The target was the Rieske domain of cholesterol 7-desaturase nvd from Drosophila melanogaster.

Target sequence: YGILKSSQLKAGEATCVSCLGEDLVIFRSKKDIVFILDAYCPHLGANLGIGGSVADDCVICPFHQWKFRGTDGLCINIPYSTSVPKGSKLKKWISQEVDGFIFI

Starting nanobody, numbered sequentially along the chain: EVQLVESGGGLVQPGGSLTLSCAASGFTFSTFDMAWYRQAPGKKRELVAGIISKGIPAYMDSVKGRFTISRDNAKNSVYLQMNSLRAEDTAVYYCAARDIEDEIRTYWGQGTLVTVSS

Here is the predicted structure of the unmutated complex.
């Protein structure tokens, strides 16, 4: 399913799209790799595609900077905690980028 | 047992102000992250504002600049100051407490109704 033009997602950018009845965050790393996760942070439910930031291959929640790895959706850092709660994971969606379009 | 009791809701004119309070008991309040959510008729419950245990607030764009979340750990309470209220702010407002130590657990209050009407 084609969900975004490649030109609509710059390196280091995160955006939100609705697809297949779900809200998703799509982000592109500085190394030009595209990742797609469920949009809502498990902490408080903030939308990662609205105001979220990108560092390495991760998206960072705009509320309290919970950091989610794009390759598997796992929360890997909470800046004010020494640990990450069990179940702090977002569903990863498999994506392809072909001929100037991003597909799910 | 964990309890969250919201208060301060009511009827207010557009442009008016209200302060919501949430009194917490049954857990170590100072270590929990707190948030306010709201649910308007026919809509999904939505996040309004959150404040982590260290007192750092965050806001949804729809309320930024108008609402202020705060906490008083000595009183086991969290507050939502709502200014410049609009008709679209009409909703039942819920206090929530999040434990993030071992696994994410959420405790909910019963809600307080805010009606913004001319």
């Amino acid at each position: 399913y084609g969900i975004l033009k490649s030109s609509q997602l710059k390196a280091g950018e995160a955006t939100c799209v609705s697809c297949l009845g779900e809200d998703l965050v799509i982000f592109r790393s500085k190394k030009d790799i595209v990742f797609i996760l469920d949009a809502y942070c498990p902490h408080l439910g903030a939308n990662l595609g609205i105001g979220g930031s990108v560092a390495d291959d991760c998206v960072i929640c705009p509320f309290h900077q919970w950091k989610f790895r794009g390759t598997d959706g796992l929360c890997i850092n909470i800046p004010y905690s020494t640990s990450v709660p069990k179940g702090s994971k977002l569903k990863k969606w498999i994506s392809q980028e072909v001929d100037g379009f991003i597909f799910i | 047992e964990v309890q969250l009791v919201e208060s301060g809701g009511g009827l207010v004119q557009p442009g008016g102000s209200l302060t919501l309070s949430c009194a917490a008991s049954g857990f170590t309040f100072s270590t929990f992250d707190m948030a306010w959510y709201r649910q308007a008729p026919g809509k999904k419950r939505e996040l309004v504002a959150g404040i982590i245990s260290k007192g750092i607030p965050a806001y949804m764009d729809s309320v930024k600049g108008r609402f202020t979340i705060s906490r008083d750990n000595a009183k086991n309470s969290v507050y939502l100051q709502m200014n410049s209220l609009r008709a679209e702010d009409t909703a039942v407002y819920y206090c929530a407490a999040r434990d993030i130590e071992d696994e994410i657990r959420t405790y909910w209050g019963q809600g307080t109704l805010v009606t913004v009407s001319s």

All structures and outcomes here were computed rather than measured, and real binding may differ.

## Mutant 1: A35H/I52P

A35H/I52P was predicted to be very harmful relative to the starting design. Binder Ala35 in CDR1 had rested against target Leu44, and Ile52 in CDR2 against target His64 and Tyr80. The mutant could not be placed reliably. Histidine may have crowded a small space, or proline may have distorted CDR2.

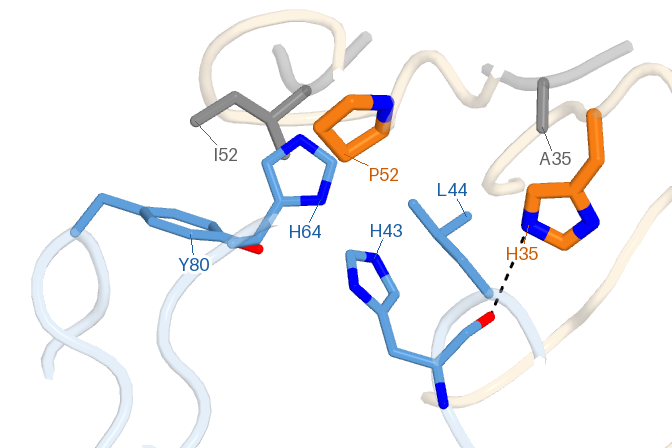
A35H/I52P with target His43, Leu44, His64 and Tyr80, showing old side chains in gray, new ones in orange and target residues in blue. Only one of the repeated predictions is pictured each time, with dashes for its possible hydrogen bonds; the text follows the consensus of the predictions, so the two can differ.

## Mutant 2: G50E/P57R

The CDR2 pair G50E/P57R was also predicted to be very harmful. Binder Gly50 had grazed target Leu44, Phe63 and His64, and binder Pro57 had brushed the same histidine. No dependable complex emerged, perhaps because glutamate forced bulk and charge into a tight, largely nonpolar spot.

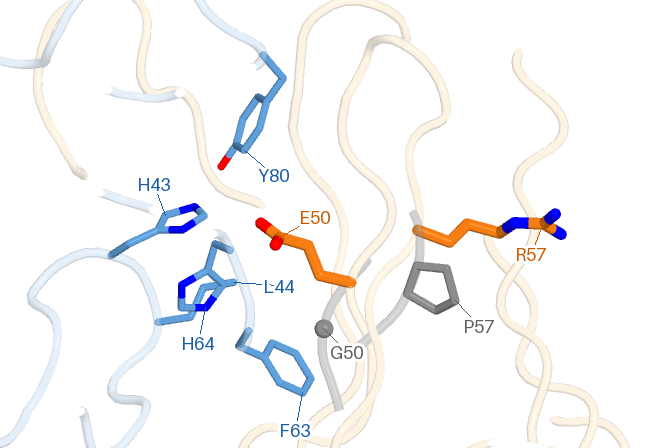
G50E/P57R with target Leu44, Phe63 and His64.

## Mutant 3: I52L/I56S/R98D

Severe harm was predicted for I52L/I56S/R98D, whose placement was uncertain. Besides reshaping binder Ile52, the swaps replaced Ile56, whose backbone hydrogen-bonded to target His64, and CDR3 Arg98, which bonded to the backbone of target Pro42 and His43. Aspartate would be a poor partner for backbone carbonyls, although its effect was not isolated.

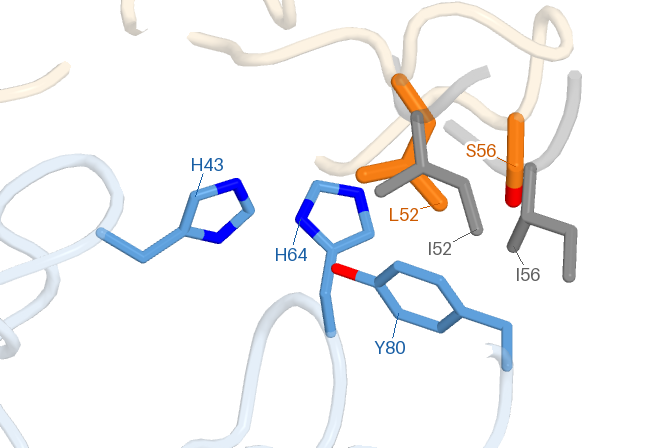
I52L/I56S with target His43, His64 and Tyr80.

## Mutant 4: A58L/I100V

A58L/I100V was predicted to be strongly harmful. Binder Ala58 in CDR2 had sat against target Phe63, and Ile100 in CDR3 against target Trp66 and Tyr80. Leucine may have been too large or valine too short, but there was no trustworthy complex to check.

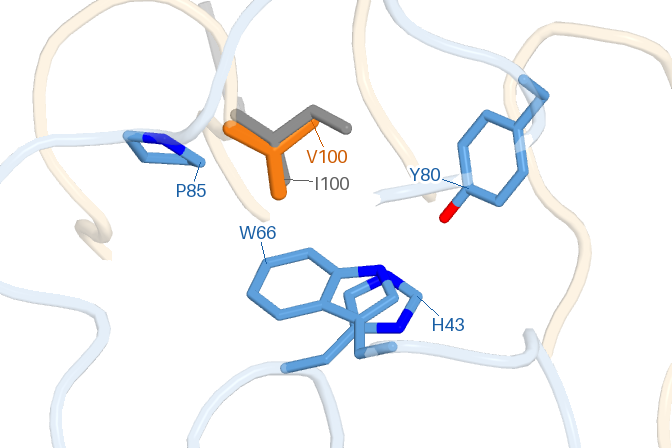
I100V with target His43, Trp66, Tyr80 and Pro85.

## Mutant 5: I56Q/D102E

I56Q/D102E was predicted to be helpful and became the running best. Binder Gln56 kept the backbone hydrogen bond to target His64, packed against that residue and added a hydrogen bond to target Gln65. In CDR3, Glu102 retained the backbone pairing with target Lys86 but lost the salt bridge. The reach and polar amide of glutamine plausibly outweighed that loss.

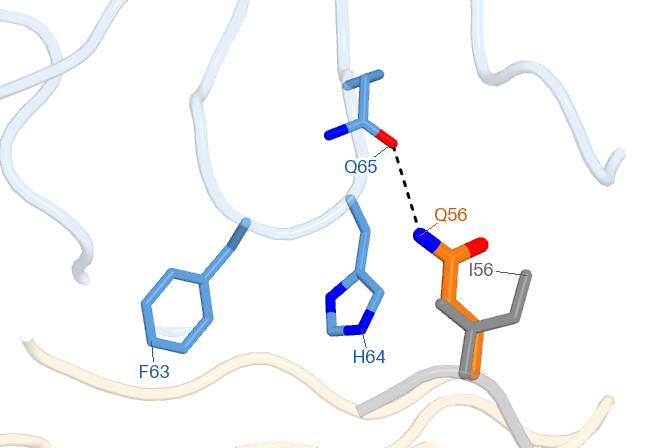
I56Q with target Phe63, His64 and Gln65.

## Mutant 6: E101R/T106H

The CDR3 swaps E101R/T106H were predicted to be helpful and were carried forward. Binder position 101 remained peripheral, grazing target Ser83. Binder His106 brushed target Pro42, whereas threonine had made no steady contact. Elsewhere, binder Asp33 gained packing against target His43, and binder Arg98 lost its bond to target Pro42. These small shifts did not clearly explain the gain.

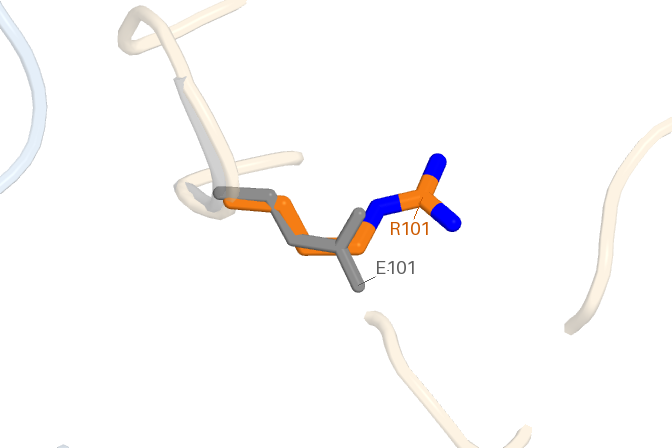
E101R, with no target residue near enough to be drawn.

## Mutant 7: I52V/A58T

I52V/A58T was predicted to be very harmful. Binder Val52 still met target His64 but no longer reached Tyr80, while binder Thr58 stayed against target Phe63. Despite new CDR3 contacts, binder Asp33 lost its hydrogen bond to target Tyr80, and binder Ala35 and Leu47 lost packing against target Leu44 and Ala46, respectively. Small changes in shape seemed to have shifted the wider interface.

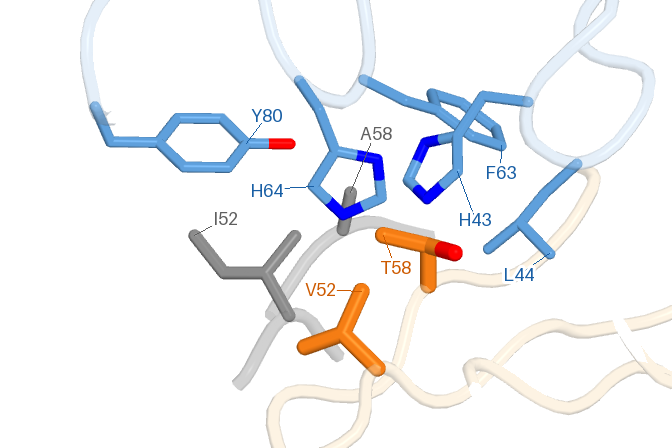
I52V/A58T with target Leu44, Phe63, His64 and Tyr80.

## Mutant 8: I52M/I100P

For I52M/I100P, the prediction was severe harm, with no reliable placement. Both binder isoleucines had leaned on target Tyr80. Flexible methionine may have fitted that ring less snugly, and proline may have bent CDR3 away from it.

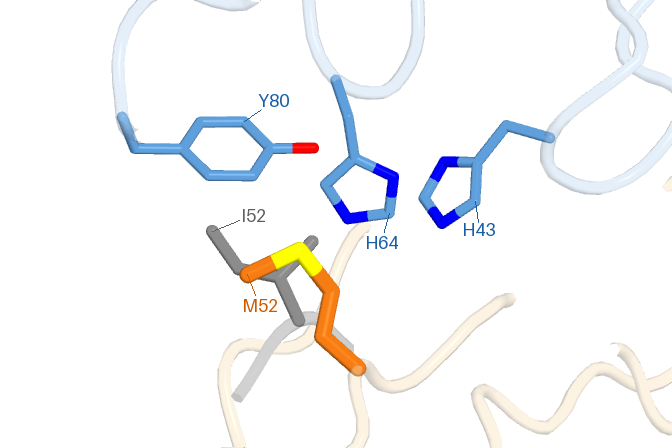
I52M with target His43, His64 and Tyr80.

## Mutant 9: A35P/G50V

A35P/G50V was predicted to be highly harmful, and its contacts were uncertain. Binder Ala35 and Gly50 had both bordered target Leu44. Their small size probably left room for that leucine, which valine could obstruct, while proline could disturb the binder's backbone hydrogen bonding.

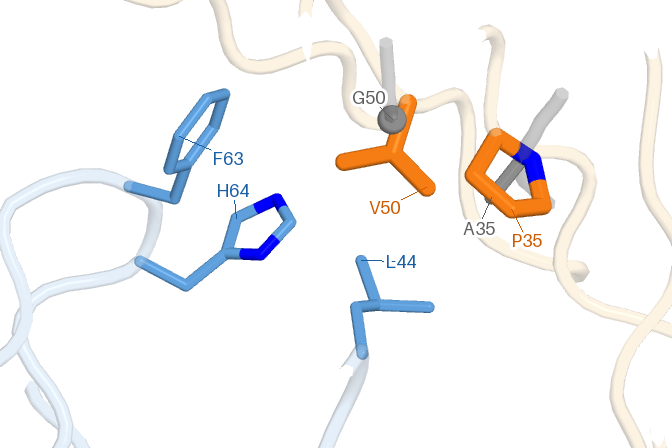
A35P/G50V with target Leu44, Phe63 and His64.

## Mutant 10: A58S/R98V

A58S/R98V was predicted to be harmless but no improvement, so mutant 6 remained the running best. Binder Ser58 stayed against target Phe63 and added a hydrogen bond to its backbone. Binder Val98 gave up arginine's bond to the backbone of target His43, but binder His106 formed one instead, possibly compensating.

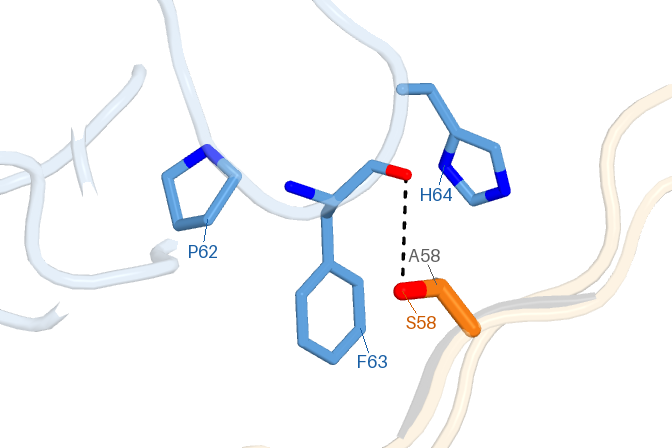
A58S with target Pro62, Phe63 and His64.

## Mutant 11: G50W/R98T

G50W/R98T was predicted to be very harmful and gave no credible complex. Binder Arg98, with its bond to target His43, had been replaceable in mutant 10. Suspicion therefore fell more on tryptophan, which probably could not fit where glycine had adjoined target Leu44, Phe63 and His64.

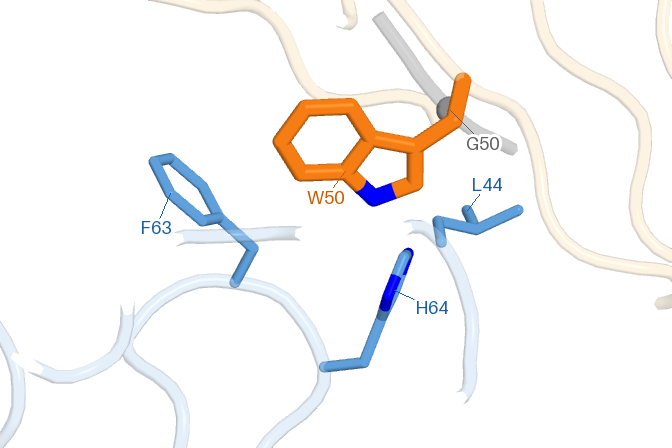
G50W with target Leu44, Phe63 and His64.

## Mutant 12: K54N/A58T/I104F

Together, K54N/A58T/I104F were predicted to be strongly harmful. Binder Phe104 in CDR3 kept isoleucine's contacts with target Pro42, Trp66 and Pro85 and added Gly87 and Ser88, while binder Thr58 gained a hydrogen bond to target His64. However, Asn54 in CDR2 only skimmed target Tyr80, where lysine had packed, and binder Gln56 lost its bonds to target His64 and Gln65. The added contacts apparently could not offset these CDR2 losses.

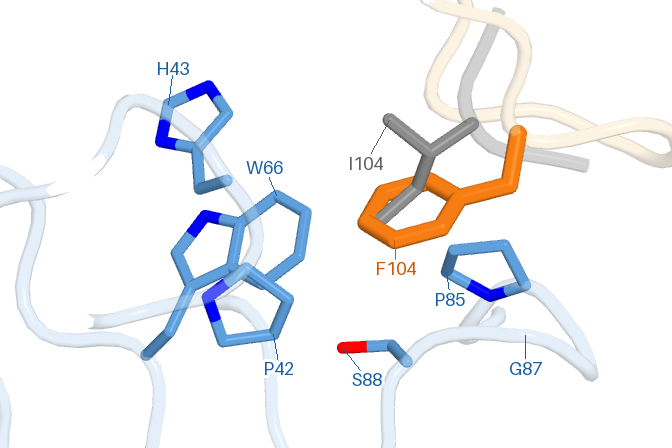
I104F with target Pro42, Trp66, Pro85, Gly87 and Ser88.

## Mutant 13: Q56K/P57T

Q56K/P57T was predicted to be harmful. Binder Lys56 reproduced glutamine's contacts, and Thr57, like proline, only grazed target His64. The visible loss lay between binder framework Met60 and target Phe63. Removing proline may have loosened this segment, but the contacts explained little.

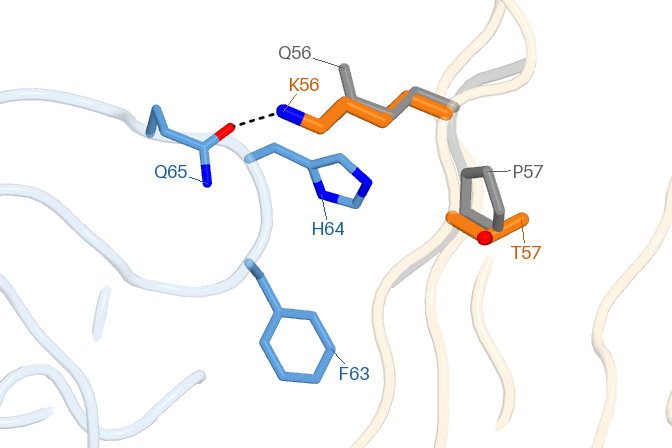
Q56K/P57T with target Phe63, His64 and Gln65.

## Mutant 14: G50R/I51Y

Severe harm was predicted for G50R/I51Y. Both original binder residues had lightly touched target His64, and the mutant found no convincing placement. Arginine, like glutamate, valine and tryptophan before it, probably overfilled position 50, though tyrosine may also have disturbed CDR2.

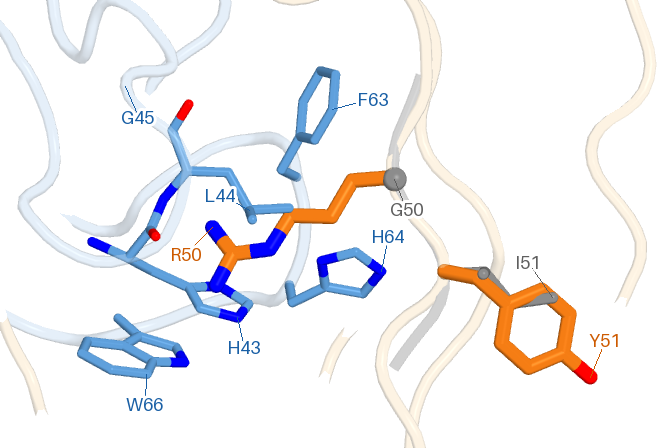
G50R/I51Y laid onto the earlier design's pose, with target Leu44, Phe63 and His64.

## Mutant 15: I100M/H106L

I100M/H106L was predicted to be harmful. Binder Met100 extended beyond target Trp66 and Tyr80 to Ile78 and Pro85, whereas binder Leu106 had no stable partner. Binder Arg98 and Ile104 gained bonds to the target backbone, but Ile104 left target Pro85, and binder Gln56 lost its bond to target Gln65. Methionine's extra reach may have come at its neighbors' expense.

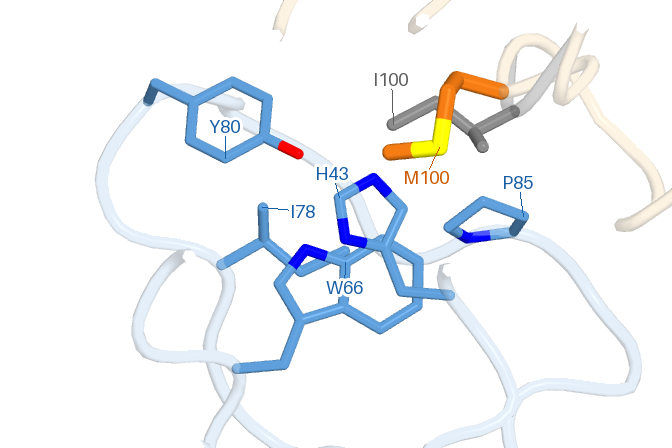
I100M with target Trp66, Ile78, Tyr80 and Pro85.

## Mutant 16: F32Y/K54I/R98V

F32Y/K54I/R98V was predicted to be helpful and replaced mutant 6 as the running best. Binder position 32 in CDR1 made no steady contact before or after. Binder Ile54 packed against target Tyr80, perhaps offering the ring a better nonpolar surface than lysine had. As in mutant 10, binder Val98 only brushed the target, and His106 took over bonding to the backbone of target His43. No single swap could be credited.

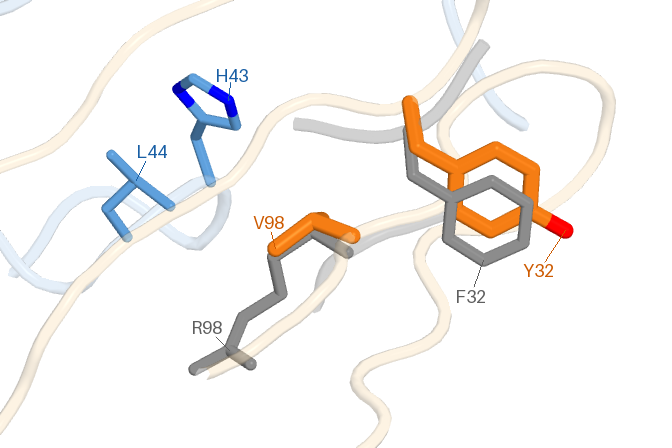
F32Y/R98V with target His43 and Leu44.

## Mutant 17: I52H/A58T/V98L

I52H/A58T/V98L was predicted to be very harmful, leaving the complex uncertain. Binder Ile52 and Ala58 had together covered target Phe63, His64 and Tyr80, with binder Val98 near target His43 and Leu44. Polar histidine may have suited the aromatic patch poorly, or the other swaps may have added too much bulk.

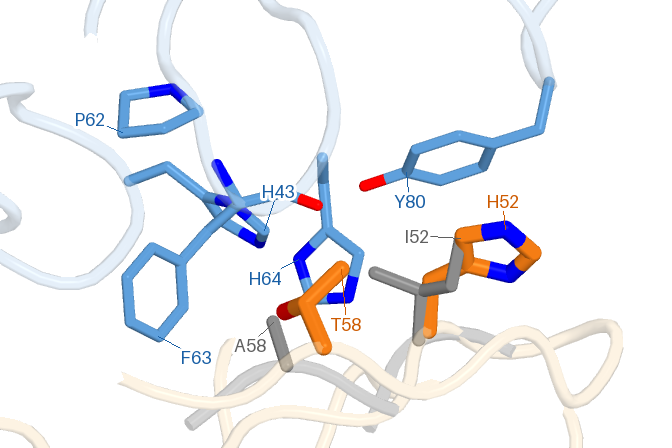
I52H/A58T with target Phe63, His64 and Tyr80.

## What the target favored

Mutant 16 was the overall best, predicted to be far better than the start. It carried F32Y/K54I/I56Q/R98V/E101R/D102E/T106H.

Final sequence: EVQLVESGGGLVQPGGSLTLSCAASGFTFSTYDMAWYRQAPGKKRELVAGIISIGQPAYMDSVKGRFTISRDNAKNSVYLQMNSLRAEDTAVYYCAAVDIREEIRHYWGQGTLVTVSS

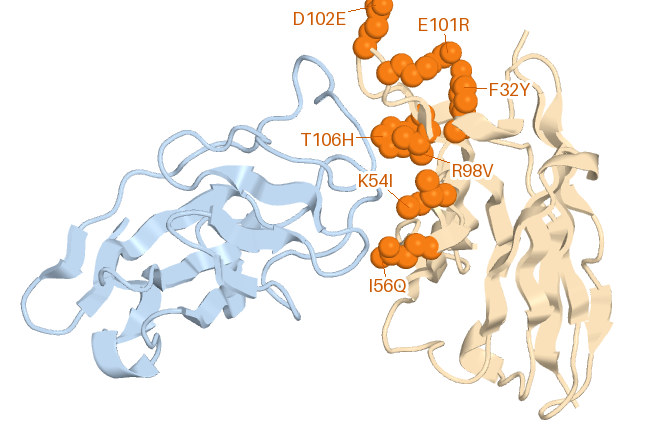
The final complex, with the target pale blue, the binder pale orange and side chains differing from the start as orange spheres.

The predictions favored branched, nonpolar binder side chains against the target's rings: Ile52 and Ile54 at target Tyr80, Ile100 at target Trp66 and Tyr80, and Ile104 among target Pro42, Trp66 and Pro85. Around target Leu44 and Phe63, they favored small binder residues (Ala35, Gly50, and alanine or possibly serine at 58), supported by framework Leu47 and Met60.

The preferred polar contacts were hydrogen bonds, from binder Asp33 to target His43 and Tyr80, binder Gln56 to target His64 and Gln65, and binder Tyr37 and His106 to the target backbone. Binder Glu102 paired backbones with target Lys86 without needing a salt bridge.

The predictions argued against enlarging binder positions 35 or 50, replacing Ile52 or Ile100, and putting threonine or leucine at 58, although every such swap came with others. Overall, they favored a close fit that preserved the CDR2 contacts over larger side chains that merely touched more of the target.